# Shaping a minibinder against prefoldin subunit 3

We start from a 68-residue minibinder with two helices and an acidic tail, set against a largely helical face of prefoldin subunit 3.

Target sequence: MVKKEVDPELQRLDELRRKYKFMETNMQNQRTHYESKIPDLKADVEMVKELQKMKEGSELTTQFALADSVYAKATVPKTDRIGLWLGANVMLEYPIDEAEELLNKNLHQTEESVASLAESLDFVREQCTITEVNIARLYNWDVRRRRTQK

Starting binder: SNEALRYMKKTAREIAEVEEQLKNADPGDVEAIRALRRELRVLRRLYRIFARIYRFQQGGGDDDDDDS

A model of the two together, with the target as the first chain:
Amino acid sequence: MVKKEVDPELQRLDELRRKYKFMETNMQNQRTHYESKIPDLKADVEMVKELQKMKEGSELTTQFALADSVYAKATVPKTDRIGLWLGANVMLEYPIDEAEELLNKNLHQTEESVASLAESLDFVREQCTITEVNIARLYNWDVRRRRTQK
Amino acid sequence: SNEALRYMKKTAREIAEVEEQLKNADPGDVEAIRALRRELRVLRRLYRIFARIYRFQQGGGDDDDDDS
């Protein structure tokens, strides 16, 4: 009984395709991660700008949740310092102008990361497509070869 | 992850092999030199992408959320 042998070139191309798919999947996950943060960062920047505009003696009125269905009206006086949640269970207090600078820097870095990932994804997708075309061509050649060698 | 690191190491070896082939190439074989340089550019780009994936998996994308 003759076993079919795996064509080494088809195996090499398949390994290459899996490598590009690994890259694509991981970069897509990274891009989604950063894209999900942009609206939050933009909202944070806008909130800090609103706090900066407050006049001396004025107050911002908001609803503060005490429980699932219970709210209290809260007032936020003008302040020159705010707390920023930095992640990893860390909150630090900053002068409000420094807080704005930090948030804008984070926003711009996040936006640059998304752009960089988009370029890398385009490159990897091109390589993956080339590899898939080569697999199809080699497979069709092999099928034709087997028919003529019957 | 371990897989990204393995791809980085394999790609680094492939780069070194192509660099050695370039060093030993016949200077008159312009097409061979051009092909090797093209391959080297692709390999170096792939290496940087794997390094980025590796860094991200080691916590470069950890933002403060305990998702676990």

The structures and effects we discuss come from computation: they are plausible predictions that no experiment has checked.

The binder's second helix makes most of the contacts. Its Leu46, Ile49, Phe50 and Ile53 gather around the target's Met23, while its Phe56 lies farther along, against the target's Gln30, His33 and Tyr34. The first helix leans on the target's Lys19 and Phe22, and the tail reaches the target's His33 and Lys37. This design is our current lead, and each candidate is built from the lead of the moment and compared with it.

## 1. I53Y + Q57H

Once I53Y + Q57H is made, the binder is predicted to grip the target far more loosely than the current lead does. In the lead, Ile53 rests on the target's Phe22, Met23 and Asn26, and Gln57 hydrogen-bonds to that same asparagine. The candidate finds no reliable placement. Rings may crowd this spot, but we cannot apportion blame between the substitutions.

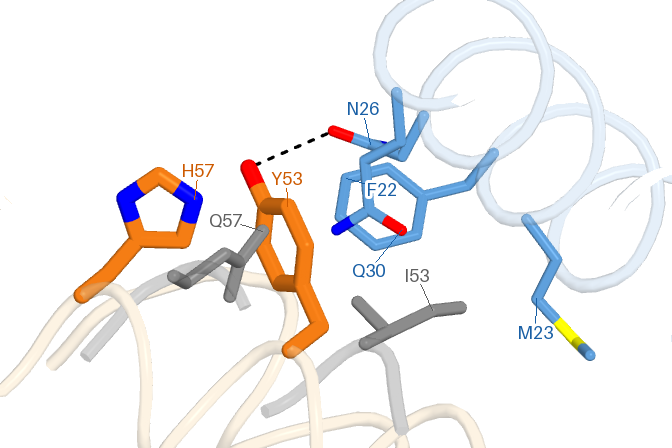
I53Y + Q57H beside the target's Phe22, Met23, Asn26 and Gln30, with old side chains gray, new ones orange and target residues blue. Throughout, dashed lines are the polar contacts of just the one model drawn; the text goes by what most predictions agree on, which may be fewer bonds.

## 2. R45N

Following R45N, the target should be bound about as well as by the current lead. The binder's Arg45 lies against the target's Phe123, and asparagine keeps that contact. Neither length nor positive charge seems necessary here. We keep arginine.

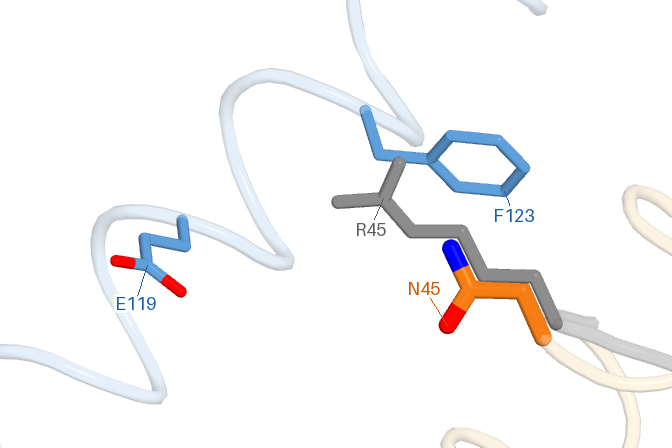
R45N near the target's Glu119 and Phe123.

## 3. F56V + D63E

The predicted effect of F56V + D63E on affinity is strongly detrimental. The binder's Phe56 spans the target's Gln30, His33 and Tyr34, whereas valine reaches only Gln30. In the tail, Asp63 forms a salt bridge with the target's Lys37, but glutamate merely grazes His33 and Tyr34. Either loss could matter.

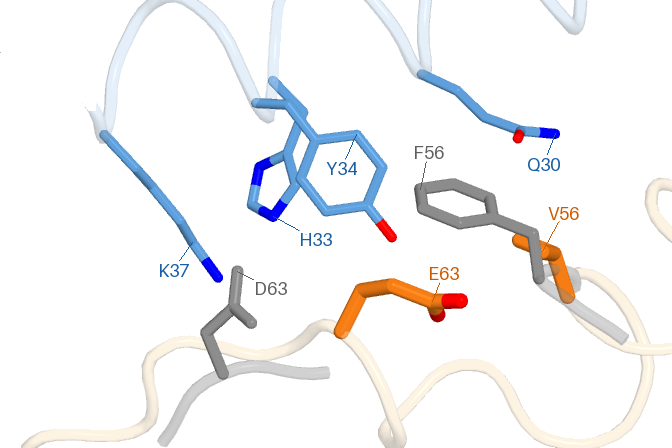
F56V + D63E with the target's Gln30, His33, Tyr34 and Lys37.

## 4. L46F + R52F

As a result of L46F + R52F, predicted affinity is lost. Phe46 keeps leucine's partners on the target: Tyr20, Met23 and Phe123. Phe52 gives up arginine's hydrogen bond to the target's Ser116 and its contact with Leu117, settling against Gln30 and Tyr34 instead. The binder's Ile49 also leaves the target's Phe123, and Ile53 leaves Met23, suggesting that the added rings disturb the helix's seating.

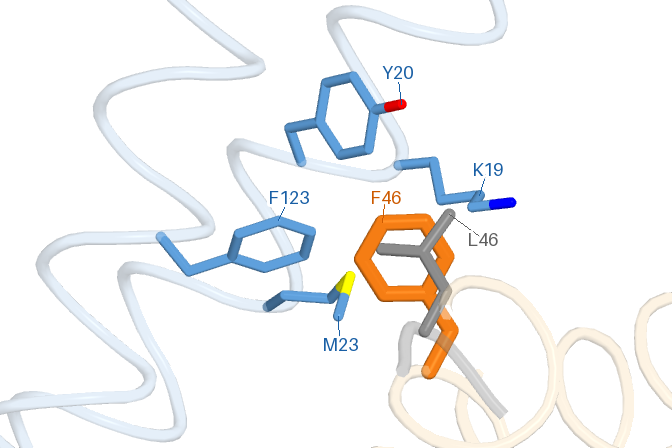
L46F among the target's Lys19, Tyr20, Met23 and Phe123.

## 5. F56R

For the F56R variant, we'd expect binding to be much weaker than the current lead's. The binder's ring against the target's Gln30, His33 and Tyr34 becomes a flexible, charged chain, and no convincing complex emerges. This lone substitution suggests that the patch prefers a flat, nonpolar partner.

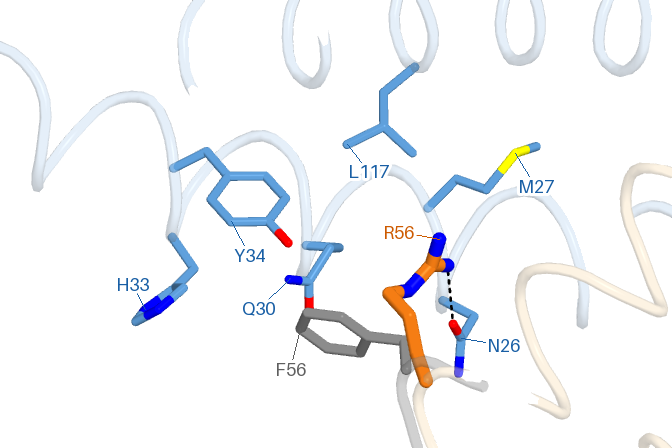
F56R with nearby target residues, including Gln30, His33, Tyr34 and Leu117.

## 6. E3L + F56R

With E3L + F56R in place, the binder is predicted to underperform the current lead by a wide margin. Its Glu3 ordinarily touches the target's Phe22, a reasonable neighbor for leucine, yet the binding arrangement is again uncertain. F56R does this by itself, so we learn only that Leu3 offers no rescue.

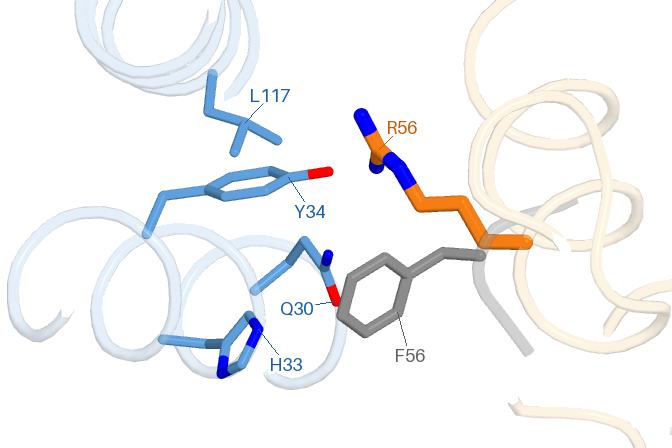
F56R facing the target's Gln30, His33, Tyr34 and Leu117.

## 7. I49Q + F50W

Once I49Q + F50W is made, the modelled grip is looser than the current lead's. Gln49 retains the target's Met23 and Met27 and hydrogen-bonds to Ser120, but loses isoleucine's contact with Phe123. Trp50 keeps phenylalanine's partners, the target's Lys19, Phe22 and Met23, while the binder's Ala4 and Ile53 come away from Phe22. Perhaps the larger ring props the surfaces apart, or glutamine suits its greasy surroundings poorly. The new hydrogen bond does not make up the difference.

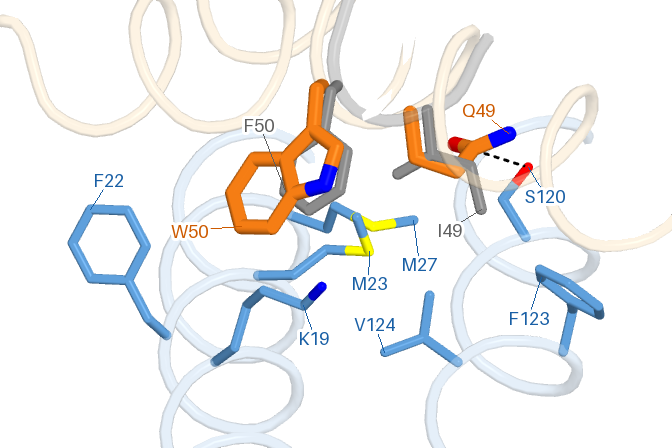
I49Q + F50W among target residues including Lys19, Phe22, Met23, Ser120 and Phe123.

## 8. I53A + D64R

Following I53A + D64R, the target is expected to be bound far worse than by the current lead. Alanine removes most of the side chain that meets the target's Phe22, Met23 and Asn26, and arginine reverses a tail charge that only brushes the target's Ala88. No dependable pose results. Lost packing is the likelier cause, though this pair cannot prove it.

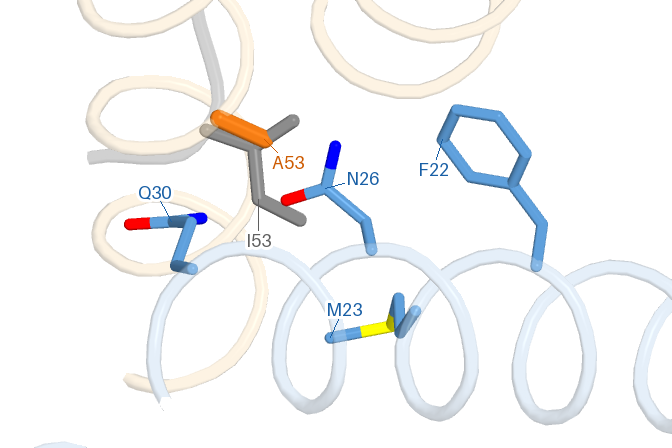
I53A beside the target's Phe22, Met23, Asn26 and Gln30.

## 9. I49F + F56Y

We predict a severely detrimental effect on affinity from I49F + F56Y. The binder's Ile49 nestles among the target's Met23, Met27, Ser120 and Phe123, where a ring may not fit. Tyrosine adds a hydroxyl to the ring facing the target's Gln30, His33 and Tyr34. With no trustworthy pose, we cannot tell which substitution does the harm.

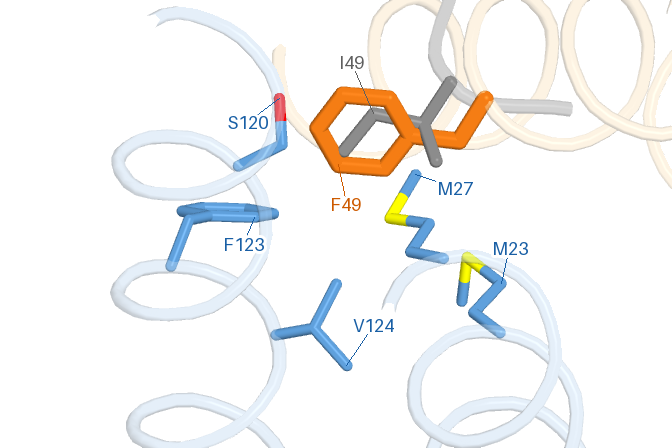
I49F amid the target's Met23, Met27, Ser120, Phe123 and Val124.

## 10. R52Q + F56L

As a result of R52Q + F56L, computed affinity falls. Gln52 has no lasting target contact, where arginine reaches Ser116 and Leu117. Leu56 holds the target's Gln30 but lets go of His33 and Tyr34. A salt bridge appears between the binder's Glu14 and the target's Lys19, but apparently cannot repay the reach lost with these smaller side chains.

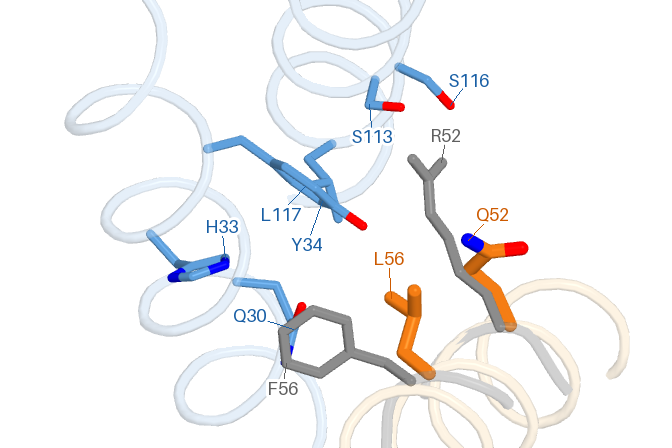
R52Q + F56L with the target's Gln30, His33, Tyr34, Ser113, Ser116 and Leu117.

## 11. E14M

For the E14M variant, we'd expect far weaker binding than the current lead's. The binder's Glu14 only skims the target's Lys19, yet with methionine the complex has no well-defined arrangement. Losing a negative charge near that lysine may contribute, but the contacts don't explain so large a drop.

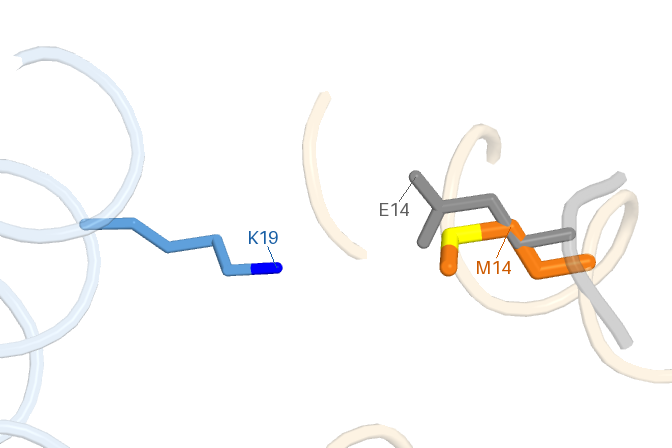
E14M near the target's Lys19.

## 12. E3Q

With E3Q in place, the binder should roughly match the current lead. Glutamine lies against the target's Phe22 just as glutamate does, so the charge appears dispensable. The lead stays as it is.

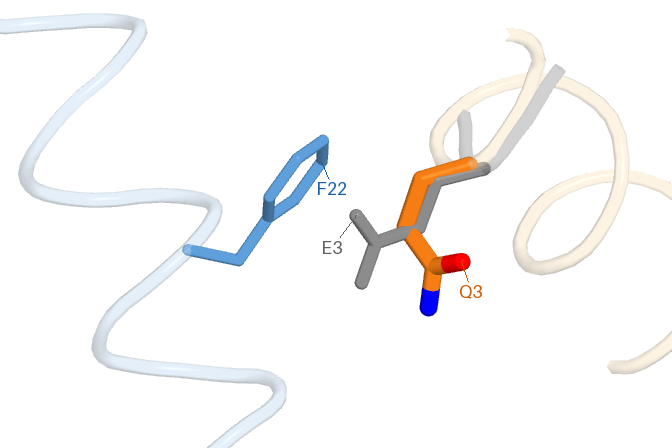
E3Q next to the target's Phe22.

## 13. R45V

Once R45V is made, the binder is predicted to hold on about as tightly as the current lead. Valine still touches the target's Phe123, although the binder's Ile49 slips off that ring. Arginine, asparagine and valine all serve, so position 45 looks permissive. We leave it unchanged.

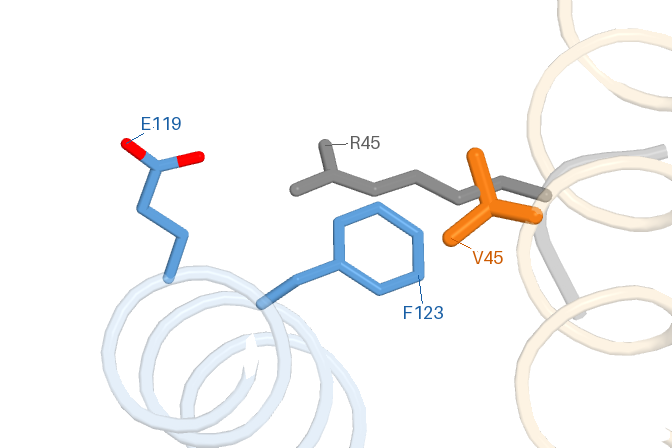
R45V near the target's Glu119 and Phe123.

## 14. I53V

Following I53V, we expect the target to be bound much worse than by the current lead. Just one methyl group goes from the side chain facing the target's Phe22, Met23 and Asn26, and the binder no longer docks convincingly. Alongside the tyrosine and alanine candidates, this suggests a site closely fitted to isoleucine.

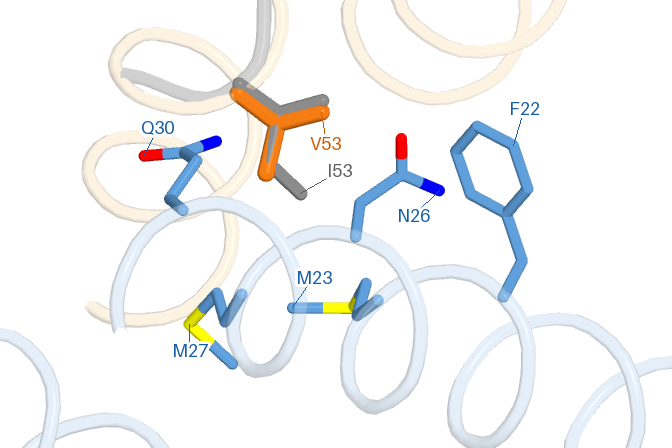
I53V with the target's Phe22, Met23, Asn26, Met27 and Gln30.

## 15. L46M

The predicted effect of L46M on affinity is beneficial. Methionine keeps the target's Tyr20 and Met23 and trades Phe123 for Leu16. The binder's Glu14 now forms a salt bridge with the target's Lys19, and its Lys10 lies against that lysine too, despite their like charges. A flexible, unbranched side chain may let the helices settle more comfortably. This candidate becomes the current lead.

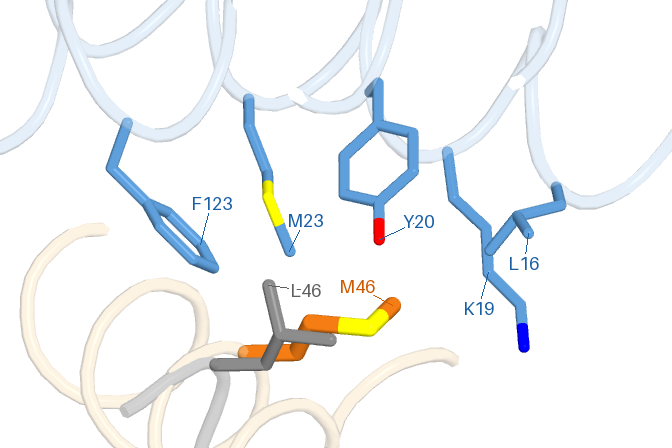
L46M among the target's Leu16, Lys19, Tyr20, Met23 and Phe123.

## 16. F50Y

As a result of F50Y, much of the predicted affinity is lost. Tyrosine keeps the target's Phe22 and Met23 but drops Lys19, and a salt bridge between the binder's Lys10 and the target's Glu15 disappears. As the tryptophan candidate hints, there may be little room here for anything larger than phenylalanine. The hydroxyl could also be costly to bury.

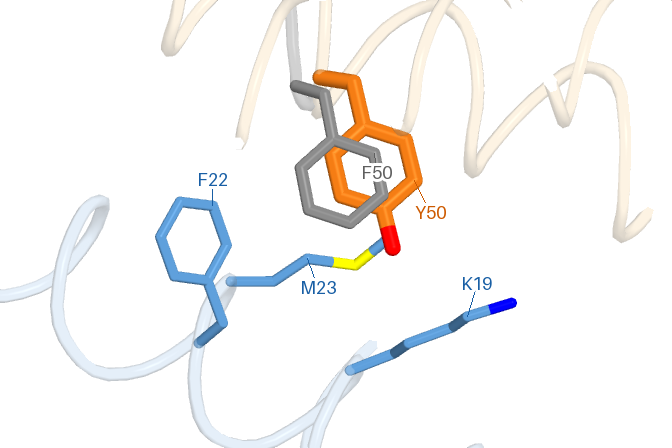
F50Y against the target's Lys19, Phe22 and Met23.

## 17. M46L + F50L

For the M46L + F50L variant, we'd expect binding to be stronger than the current lead's. Position 46 returns to leucine, exchanging the target's Leu16 for Phe123. Leu50 touches only the target's Met23, giving up Lys19 and Phe22.

Elsewhere, the binder's Thr11 hydrogen-bonds to the target's Lys19, and its Val42 reaches Phe123. The binder's Lys10 leaves Lys19, ending that like-charge encounter, while the Glu14 salt bridge also goes. A smaller side chain at 50 plausibly lets its neighbors fit better. We carry both substitutions into the new lead.

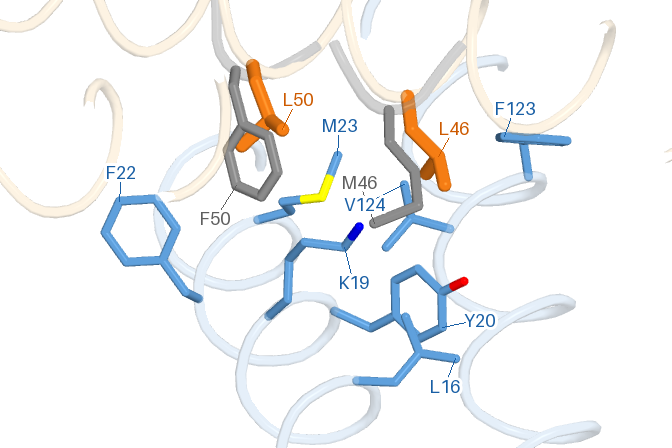
M46L + F50L with target residues including Leu16, Lys19, Tyr20, Phe22, Met23 and Phe123.

## 18. D64S

With D64S in place, the binder is expected to match the current lead. Its Asp64 just grazes the target's Gly87 and Ala88, and serine makes no persistent contact, so there seems little to lose. We retain aspartate.

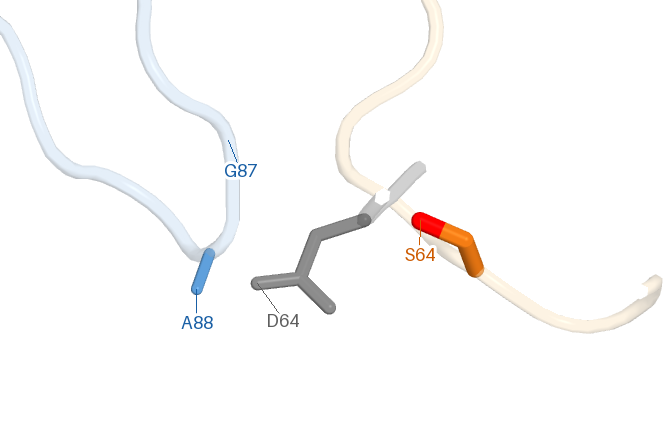
D64S near the target's Gly87 and Ala88.

## 19. S68K

Once S68K is made, the modelled grip is about as tight as the current lead's. Neither serine nor lysine at the binder's tip steadily engages the target, which probably explains the indifference. The substitution is not kept.

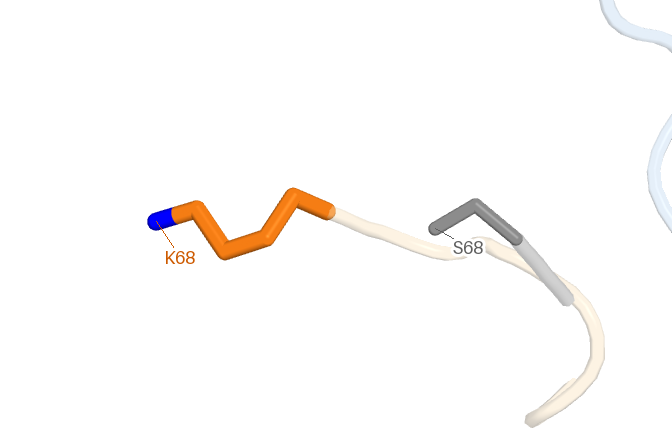
S68K, with the old binder laid onto the new pose and no target residue near enough to draw.

## What this target asks of a binder

The best design overall is candidate 17: SNEALRYMKKTAREIAEVEEQLKNADPGDVEAIRALRRELRVLRRLYRILARIYRFQQGGGDDDDDDS

Its interface is modelled with confidence, and its predicted binding is far better than the starting design's. Since position 46 ends where it began, the only net substitution is F50L, which therefore earns the credit for that difference.

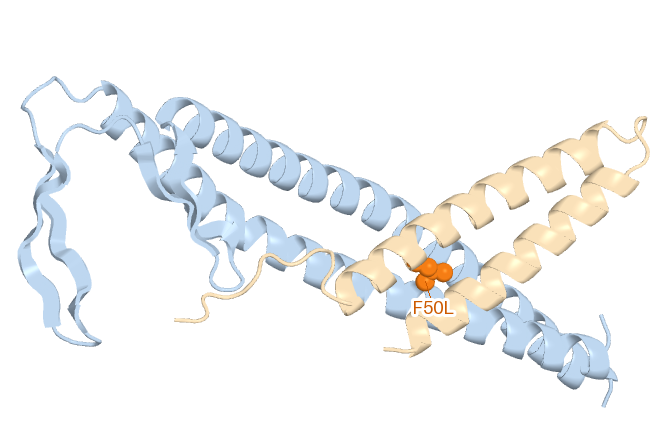
The whole final complex, with the target pale blue, the binder pale orange and the side chain that differs from the start as orange spheres.

The predictions favor a closely fitted, nonpolar core on the binder's second helix, centered on the target's Met23. That means leucine or methionine at 46, isoleucine at 49 and especially 53, and leucine rather than an aromatic ring at 50. Methionine at 46 remains untested alongside Leu50. Farther along, they favor phenylalanine at 56, against the target's Gln30 and His33.

Around this core, the favored design has polar side chains with hydrogen-bond partners: Arg52 with the target's Ser116 and the backbone of Ser113, Gln57 with Asn26, and Thr11 with Lys19. The binder's Lys10 pairs with the target's Glu15, and its Glu14 is worth keeping, for reasons that remain unclear. Binder positions 3, 45, 64 and 68 tolerate the substitutions tried singly.

The predictions argue against enlarging position 50, shortening 53 or putting arginine at 56. More tentatively, because the evidence comes from paired substitutions, they discourage new rings in the core and smaller side chains at 52 and 56.